The target, a YrbI-family 3-deoxy-D-manno-octulosonate 8-phosphate phosphatase from Veillonellaceae: MMVPLTALRAVALDVDGVLTDGTLYYGARGEIMKAFSARDGMGISLARLGGLQPVIITGRTSTMVAKRAADLKIKYVFQGKENKWQTARDVCRTLQIDIQELAYMGDDWNDLQVLRNCGFSGAPADACQEVRQAVQWVSSYKGGQGAVREWIEYILRAQGKWQDVVSAYDTSVSEICQ

The starting minibinder: QITIDEALILLQELVAAVLDDGDEDALDGIVDVYEEQKADYGDSPAFRAQVINSYEVASGDDDAEDLFQ

Structure prediction before any mutation:
């Protein structure tokens, strides 16, 4: 049963395999870098301007995720959360939204319960087969290569917000000019 | 005095400082941000949930709820 995309209030994202291509770059002291897409970063900024709350939910803990989130002004970042379904429900309670108002993009087994129960589910092109078969929407792009950007633009256009978001971006850049 | 939105972003900078450098002052800073925001704006369940996760991530403790009454 499908909820209208206009009801969505938040977009929740896994990190590895969604905002990245899933590669873990290890040095002697642990993970040393993550490669994020600048296109996805702009997509997340457009989500904020369109009134969608971006949320990060990740099972891992990473300073690089904290820094990226700060750069993109992502207010809600939950790391170290292995039970994605429980975390998604907790996030919805905290933000005072229904699970049907949550859009969620994931790529692997541990995302399936959220993907099956959220308001709008998406996956990158290279998500595992079970995920791709379970979601309502599959990106043309792989994780870390614009999948999140494409998904957010799809939502904003379906909400009829695209022109307003473009206009808000122009006004914001002109006034802040950082 | 900073807004709750500014405080949420600052929390991620403090988490990064602890994880990168073991910055004990940044870890205390997470507690201070919570107490200052609560004093200025009152209870916020969303802010508290984020503060708890931020502190647990930074400290490696998984039971920090009691620090954020």
């Amino acid at each position: 049963m499908m909820v209208p995309l206009t009801a969505l209030r938040a977009v929740a994202l896994d990190v590895d395999g969604v905002l990245t291509d899933g590669t873990l770059y290890y040095g002697a002291r642990g993970e040393i870098m993550k490669a994020f897409s600048a296109r996805d970063g702009m997509g997340i900024s457009l989500a904020r301007l369109g009134g969608l709350q971006p949320v990060i939910i990740t099972g891992r803990t990473s300073t690089m995720v904290a820094k990226r989130a700060a750069d993109l002004k992502i207010k809600y970042v939950f790391q170290g959360k292995e039970n994605k379904w429980q975390t998604a429900r907790d996030v919805c309670r905290t933000l005072q939204i229904d699970i049907q108002e949550l859009a969620y993009m994931g790529d692997d087994w541990n995302d399936l319960q959220v993907l099956r129960n959220c308001g709008f589910s998406g996956a990158p092109a290279d998500a595992c087969q079970e995920v791709r078969q379970a979601v309502q929407w599959v990106s043309s792009y792989k994780g870390g290569q614009g999948a999140v950007r494409e998904w957010i633009e799809y939502i904003l256009r379906a909400q009829g917000k695209w022109q307003d978001v473009v206009s808000a971006y122009d006004t914001s850049v002109s006034e802040i000019c950082q | 005095q900073i807004t709750i939105d500014e405080a949420l972003i600052l929390l991620q900078e403090l988490v990064a400082a602890v994880l990168d450098d073991g910055d004990e002052d940044a870890l205390d800073g997470i507690v201070d941000v919570y107490e200052e925001q609560k004093a200025d704006y009152g209870d916020s369940p969303a802010f508290r949930a984020q503060v708890i996760n931020s502190y647990e991530v930074a400290s490696g403790d998984d039971d920090a709820e009691d620090l954020f009454q």

The site spans a target helix bearing Thr63, Ala66, Lys67 and Ala70, a strand from Tyr76 to Gln79, nearby loops, and a second helix bearing Thr94. The binder meets it with its first and third helices. All complexes here are models, and all binding outcomes are predictions drawn from them. Each step is compared with the parent sequence, the best design so far, and every substitution is in the binder.

Should we worry that D20Q+N53Q+V57Y might wreck binding? Yes, binding is predicted to worsen sharply, and the parent sequence stays. No reliable complex emerges. Gln20 lacks the charge for Asp20's salt bridge to target Lys67, while longer Gln53 may misplace the amide that bonded to the backbone of target Gln79.

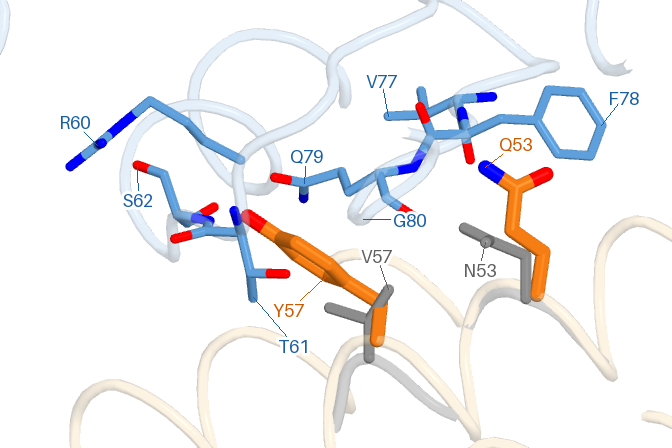
N53Q and V57Y overlaid on the parent pose near target Thr61, Phe78 and Gln79, with old side chains gray, new ones orange and target residues blue. The close-ups each come from a single predicted structure, whose polar contacts are dashed; a bond that most other predictions lack is treated as absent in the text.

Could L8Y+Q12N+L67I weaken the interaction? Yes, it likely does, and it is dropped. Tyr8 keeps Leu8's partners, target Lys75 and Tyr76, and Ile67 stays off the interface. Shorter Asn12 trades target Ala66 and Val77 for Ala70 and a hydrogen bond to the Ile74 backbone. Binder Asp5 and Ile9 also stop packing against Lys75, and binder Ala46 leaves Tyr76, so the new bond apparently cannot offset the losses.

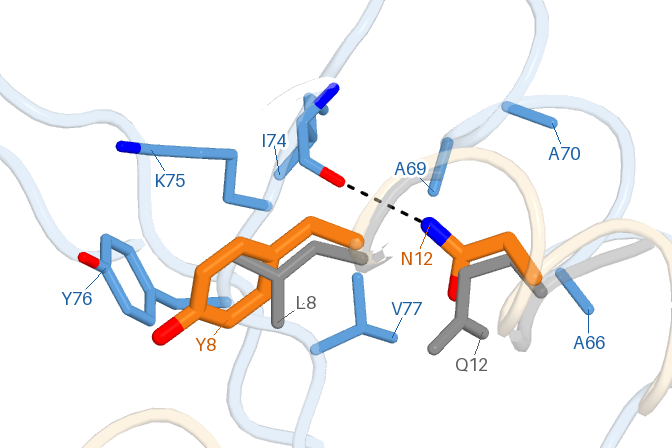
Q12N and L8Y beside target Ala66, Ala70, Ile74, Lys75 and Tyr76.

Tighter or looser binding after I9R+A46G+A49I? Much looser, by prediction, with no dependable placement, so the parent sequence stands. Ile9 lay against target Ala70, Lys73 and Lys75, where arginine may be repelled by the lysines. Gly46 removes the methyl that touched target Tyr76 and Thr94.

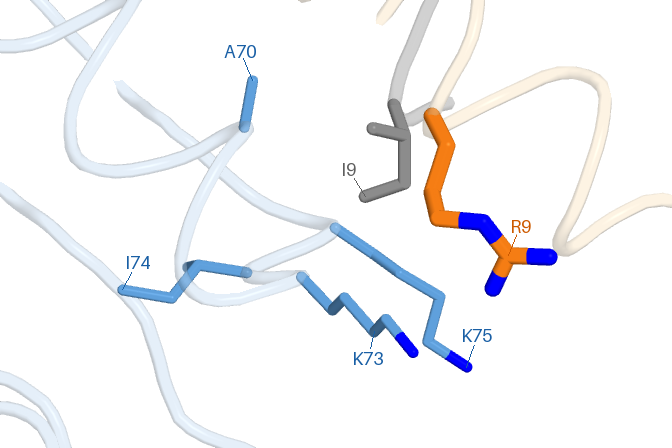
I9R near target Ala70, Lys73 and Lys75.

Does A46V+A49N+V57Q make this a weaker binder? Yes, far weaker in the model, and it is discarded. Its position is uncertain, but branched Val46 may fit poorly where alanine met target Tyr76, and polar Gln57 replaces a compact nonpolar contact with target Thr61 and Gln79.

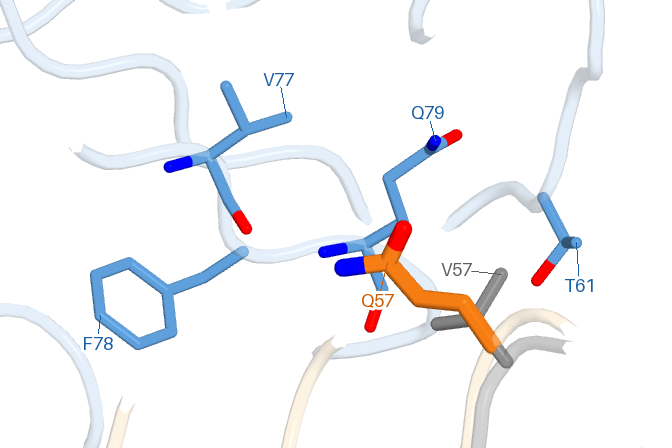
V57Q overlaid on the parent pose near target Thr61 and Gln79.

Is there reason to fear Q12V+L19T+N53V? Yes, predicted binding falls steeply, with no trustworthy pose, and nothing is kept. Valine cannot make Asn53's side-chain hydrogen bond to the target strand. Val12 and Thr19 may be too short to reach their predecessors' partners, target Ala66, Val77 and Thr63.

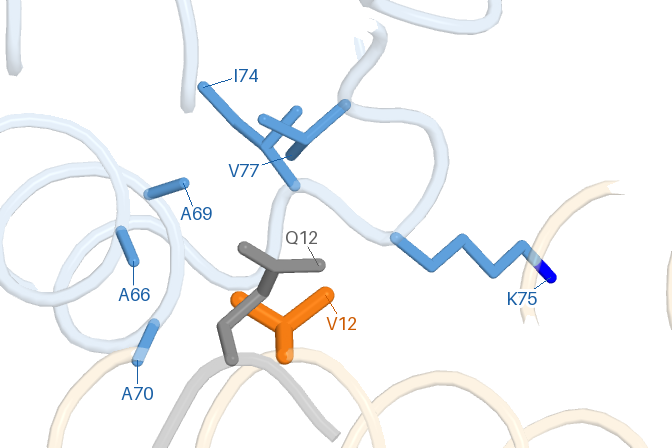
Q12V near target Ala66, Ala70 and Val77.

Could E13L+V15L+D32S weaken the interaction? Unlikely; it is expected to strengthen it, and this becomes the parent sequence. Glu13 only grazed target Ala70, whereas Leu13 rests against it. Leu15 retains Val15's contact with target Ala66, and Ser32 stays clear of the target. Binder Ala16 gains target Thr63, though binder Ala46 loses target Thr94. The leucines plausibly suit the alanines' exposed methyl groups, but neither is tested alone.

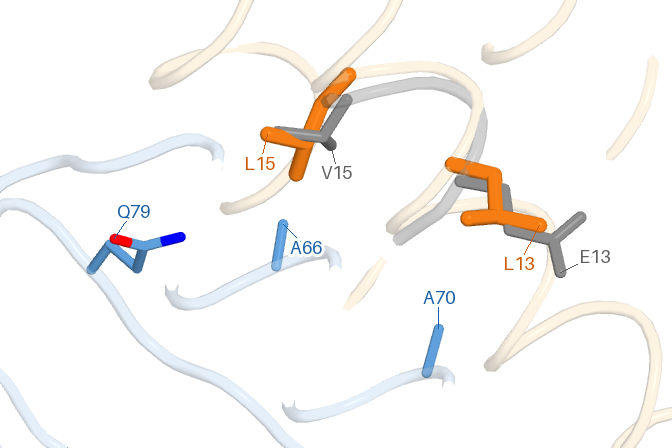
V15L and E13L beside target Ala66 and Ala70.

Tighter or looser after Q37L+A49L+E65A? Tighter, the model predicts, and all three join the parent sequence. Ala49 reached only target Thr94; Leu49 also reaches Phe78, Asp90 and Val91, apparently filling a largely nonpolar space between strand and helix. Binder Pro45 gains Thr94, and binder Ala46 gains Thr94 and Leu95. Leu37 and Ala65 make no lasting target contact, though they could contribute indirectly.

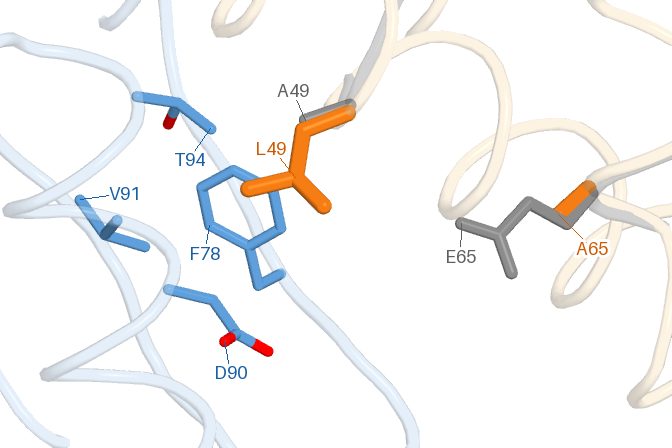
A49L and E65A, with target Phe78, Asp90, Val91 and Thr94.

Does L19Y+D20E+A46L make a weaker binder? Yes, a much weaker one by prediction, so the parent sequence is retained. Tyr19 and Glu20 both lose target Thr63, and the salt bridge to target Lys67 disappears although the charge is conserved, suggesting that length matters. Leu46 keeps alanine's partners, but its bulk may shift the helix: binder Leu49 loses target Val91 and Thr94, and binder Gln50 loses target Tyr76.

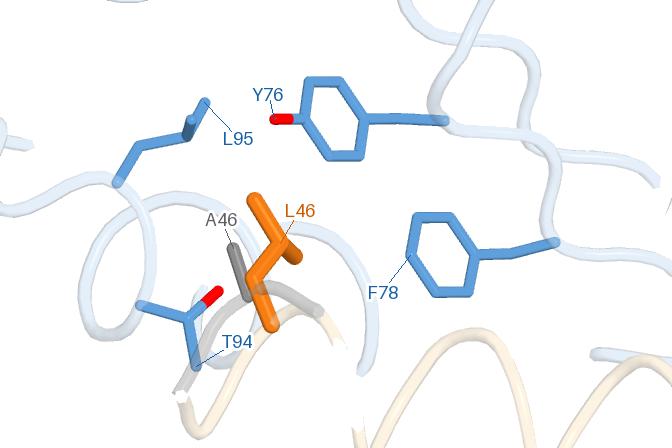
A46L beside target Tyr76, Thr94 and Leu95.

Should L10I+D28Q+Q50S worry us? Yes, modelled binding deteriorates badly, no pose is convincing, and the change is dropped. Only Gln50 had steady contacts, lying along target Tyr76, Val77 and Phe78 and hydrogen-bonding to the Val77 backbone. Serine is probably too short for that role.

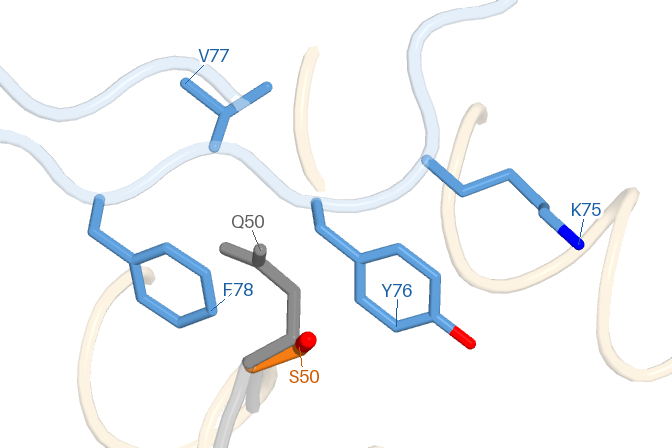
Q50S beside target Tyr76, Val77 and Phe78.

Could L8W+L19S+P45N weaken the interaction? Yes, probably by a lot, so the parent sequence stays. With the complex unresolved, we can only infer that tryptophan crowds Leu8's place at target Lys75 and Tyr76, or that Ser19 and Asn45 sacrifice nonpolar packing on target Thr63 and Thr94.

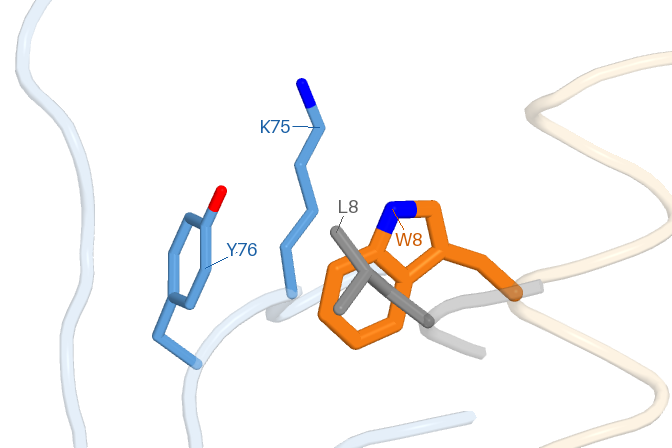
L8W overlaid on the parent pose near target Lys75 and Tyr76.

Tighter or looser after Q12E+N53R+V57I? Far looser is the prediction, without a credible pose, and none is kept. Glu12 brings charge to the nonpolar target pair Ala66 and Val77. Arg53 may overshoot the backbone of target Gln79, which asparagine reached.

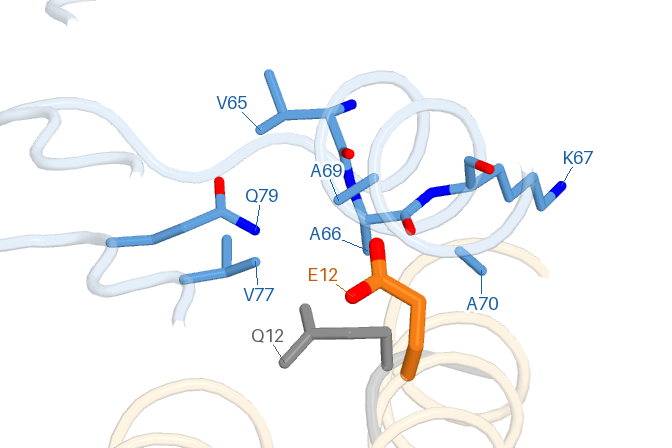
Q12E overlaid on the parent pose near target Ala66 and Val77.

Does I9M+Q12L+D20H make a weaker binder? Yes, it is computed to be far weaker and is set aside. The model cannot place it securely. His20 removes the negative partner of target Lys67, while Met9 and Leu12 reshape the surface that fitted target Ala70 and Ala66.

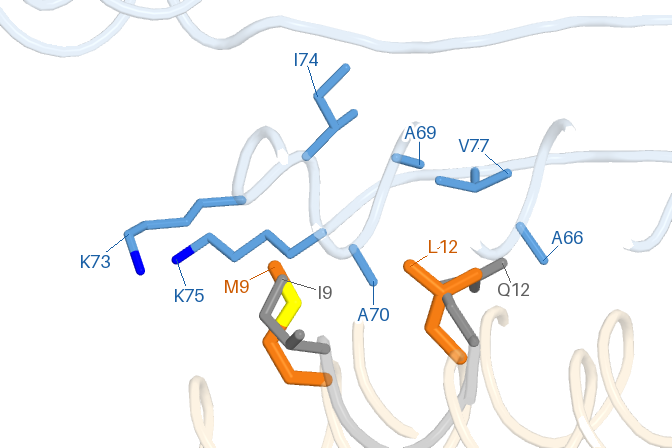
Q12L and I9M near target Ala66, Ala70, Lys73 and Lys75.

Might L8I+L19F+V57A wreck binding? Yes, a large loss is predicted, with no settled pose, and the parent sequence remains. All three stay nonpolar, so shape may be responsible: Ile8 branches earlier near target Tyr76, Phe19 adds bulk near target Thr63, and Ala57 reaches less far toward target Gln79.

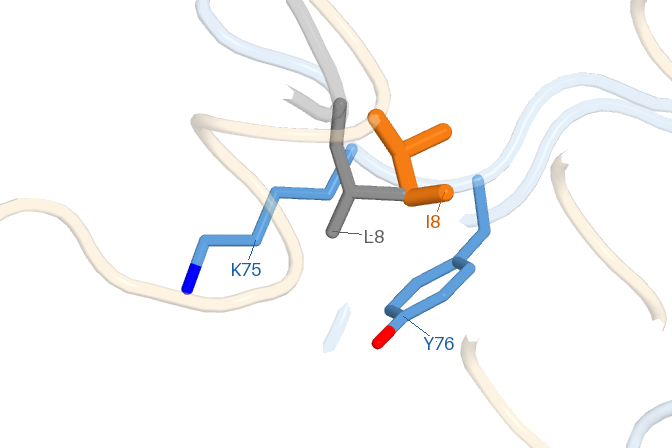
L8I overlaid on the parent pose near target Lys75 and Tyr76.

Could L13F+L15I+A46Y weaken the interaction? Yes, it likely weakens it greatly, and it is dropped. No arrangement is reliable. Tyr46 may overfill alanine's niche among target Tyr76, Thr94 and Leu95, while Phe13 and Ile15 could disturb the leucines' fit against target Ala70 and Ala66.

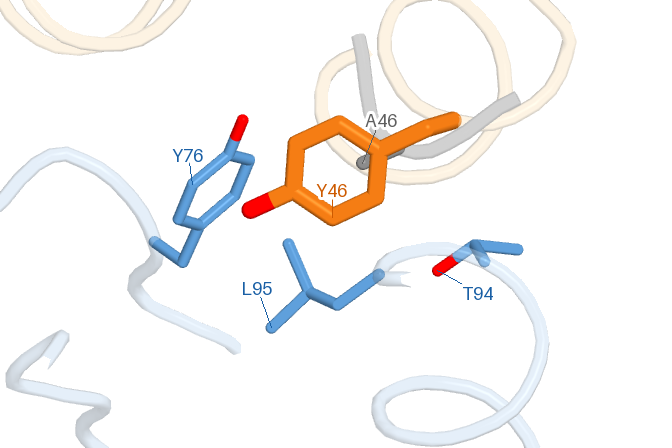
A46Y overlaid on the parent pose near target Tyr76, Thr94 and Leu95.

Tighter or looser after Y41E+S44N+S54A? Tighter, according to the model, and all three are kept. None holds a target contact before or after, and binder Val57 even loses target Thr61, so the contacts do not explain the gain.

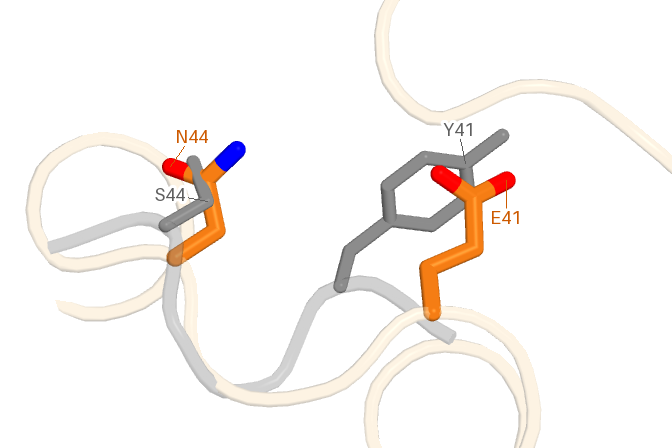
Y41E and S44N, with no target residue close enough to draw.

The best design combines E13L+V15L+D32S, Q37L+A49L+E65A and Y41E+S44N+S54A. It has a confidently modelled interface and is predicted to bind far better than the start: QITIDEALILLQLLLAAVLDDGDEDALDGIVSVYEELKADEGDNPAFRLQVINAYEVASGDDDAADLFQ

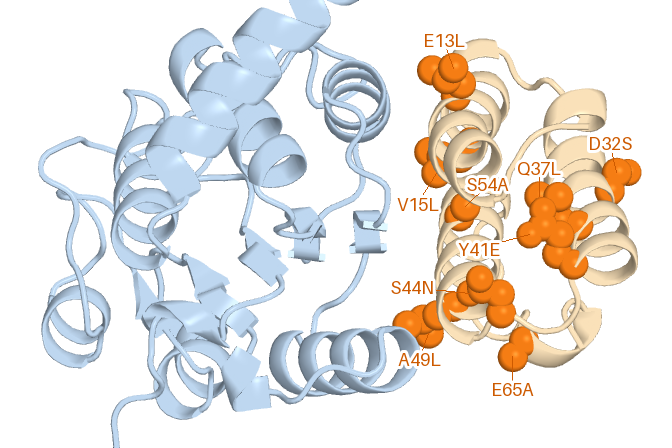
The final complex, with the target pale blue, the binder pale orange and substituted side chains as orange spheres.

Because substitutions come in groups, single-position preferences are inferences. The predictions favor leucines at binder positions 13 and 15 over target Ala70 and Ala66, and at 49 between target Phe78 and Val91, with small Ala46 nearby. They favor keeping nonpolar Leu8, Ile9, Leu19 and Val57 on the binder, along with Gln12 across target Ala66 and Val77.

The favored polar anchors are binder Asp5 and Asp20, paired with target Lys75 and Lys67, and the amides of binder Gln50 and Asn53, bonded to the target backbone at Val77 and Gln79. The predictions argue against changing the length or chemistry of residues 12, 20, 50 and 53, adding bulk at 46, or placing positive charge at 9 beside the target's lysines.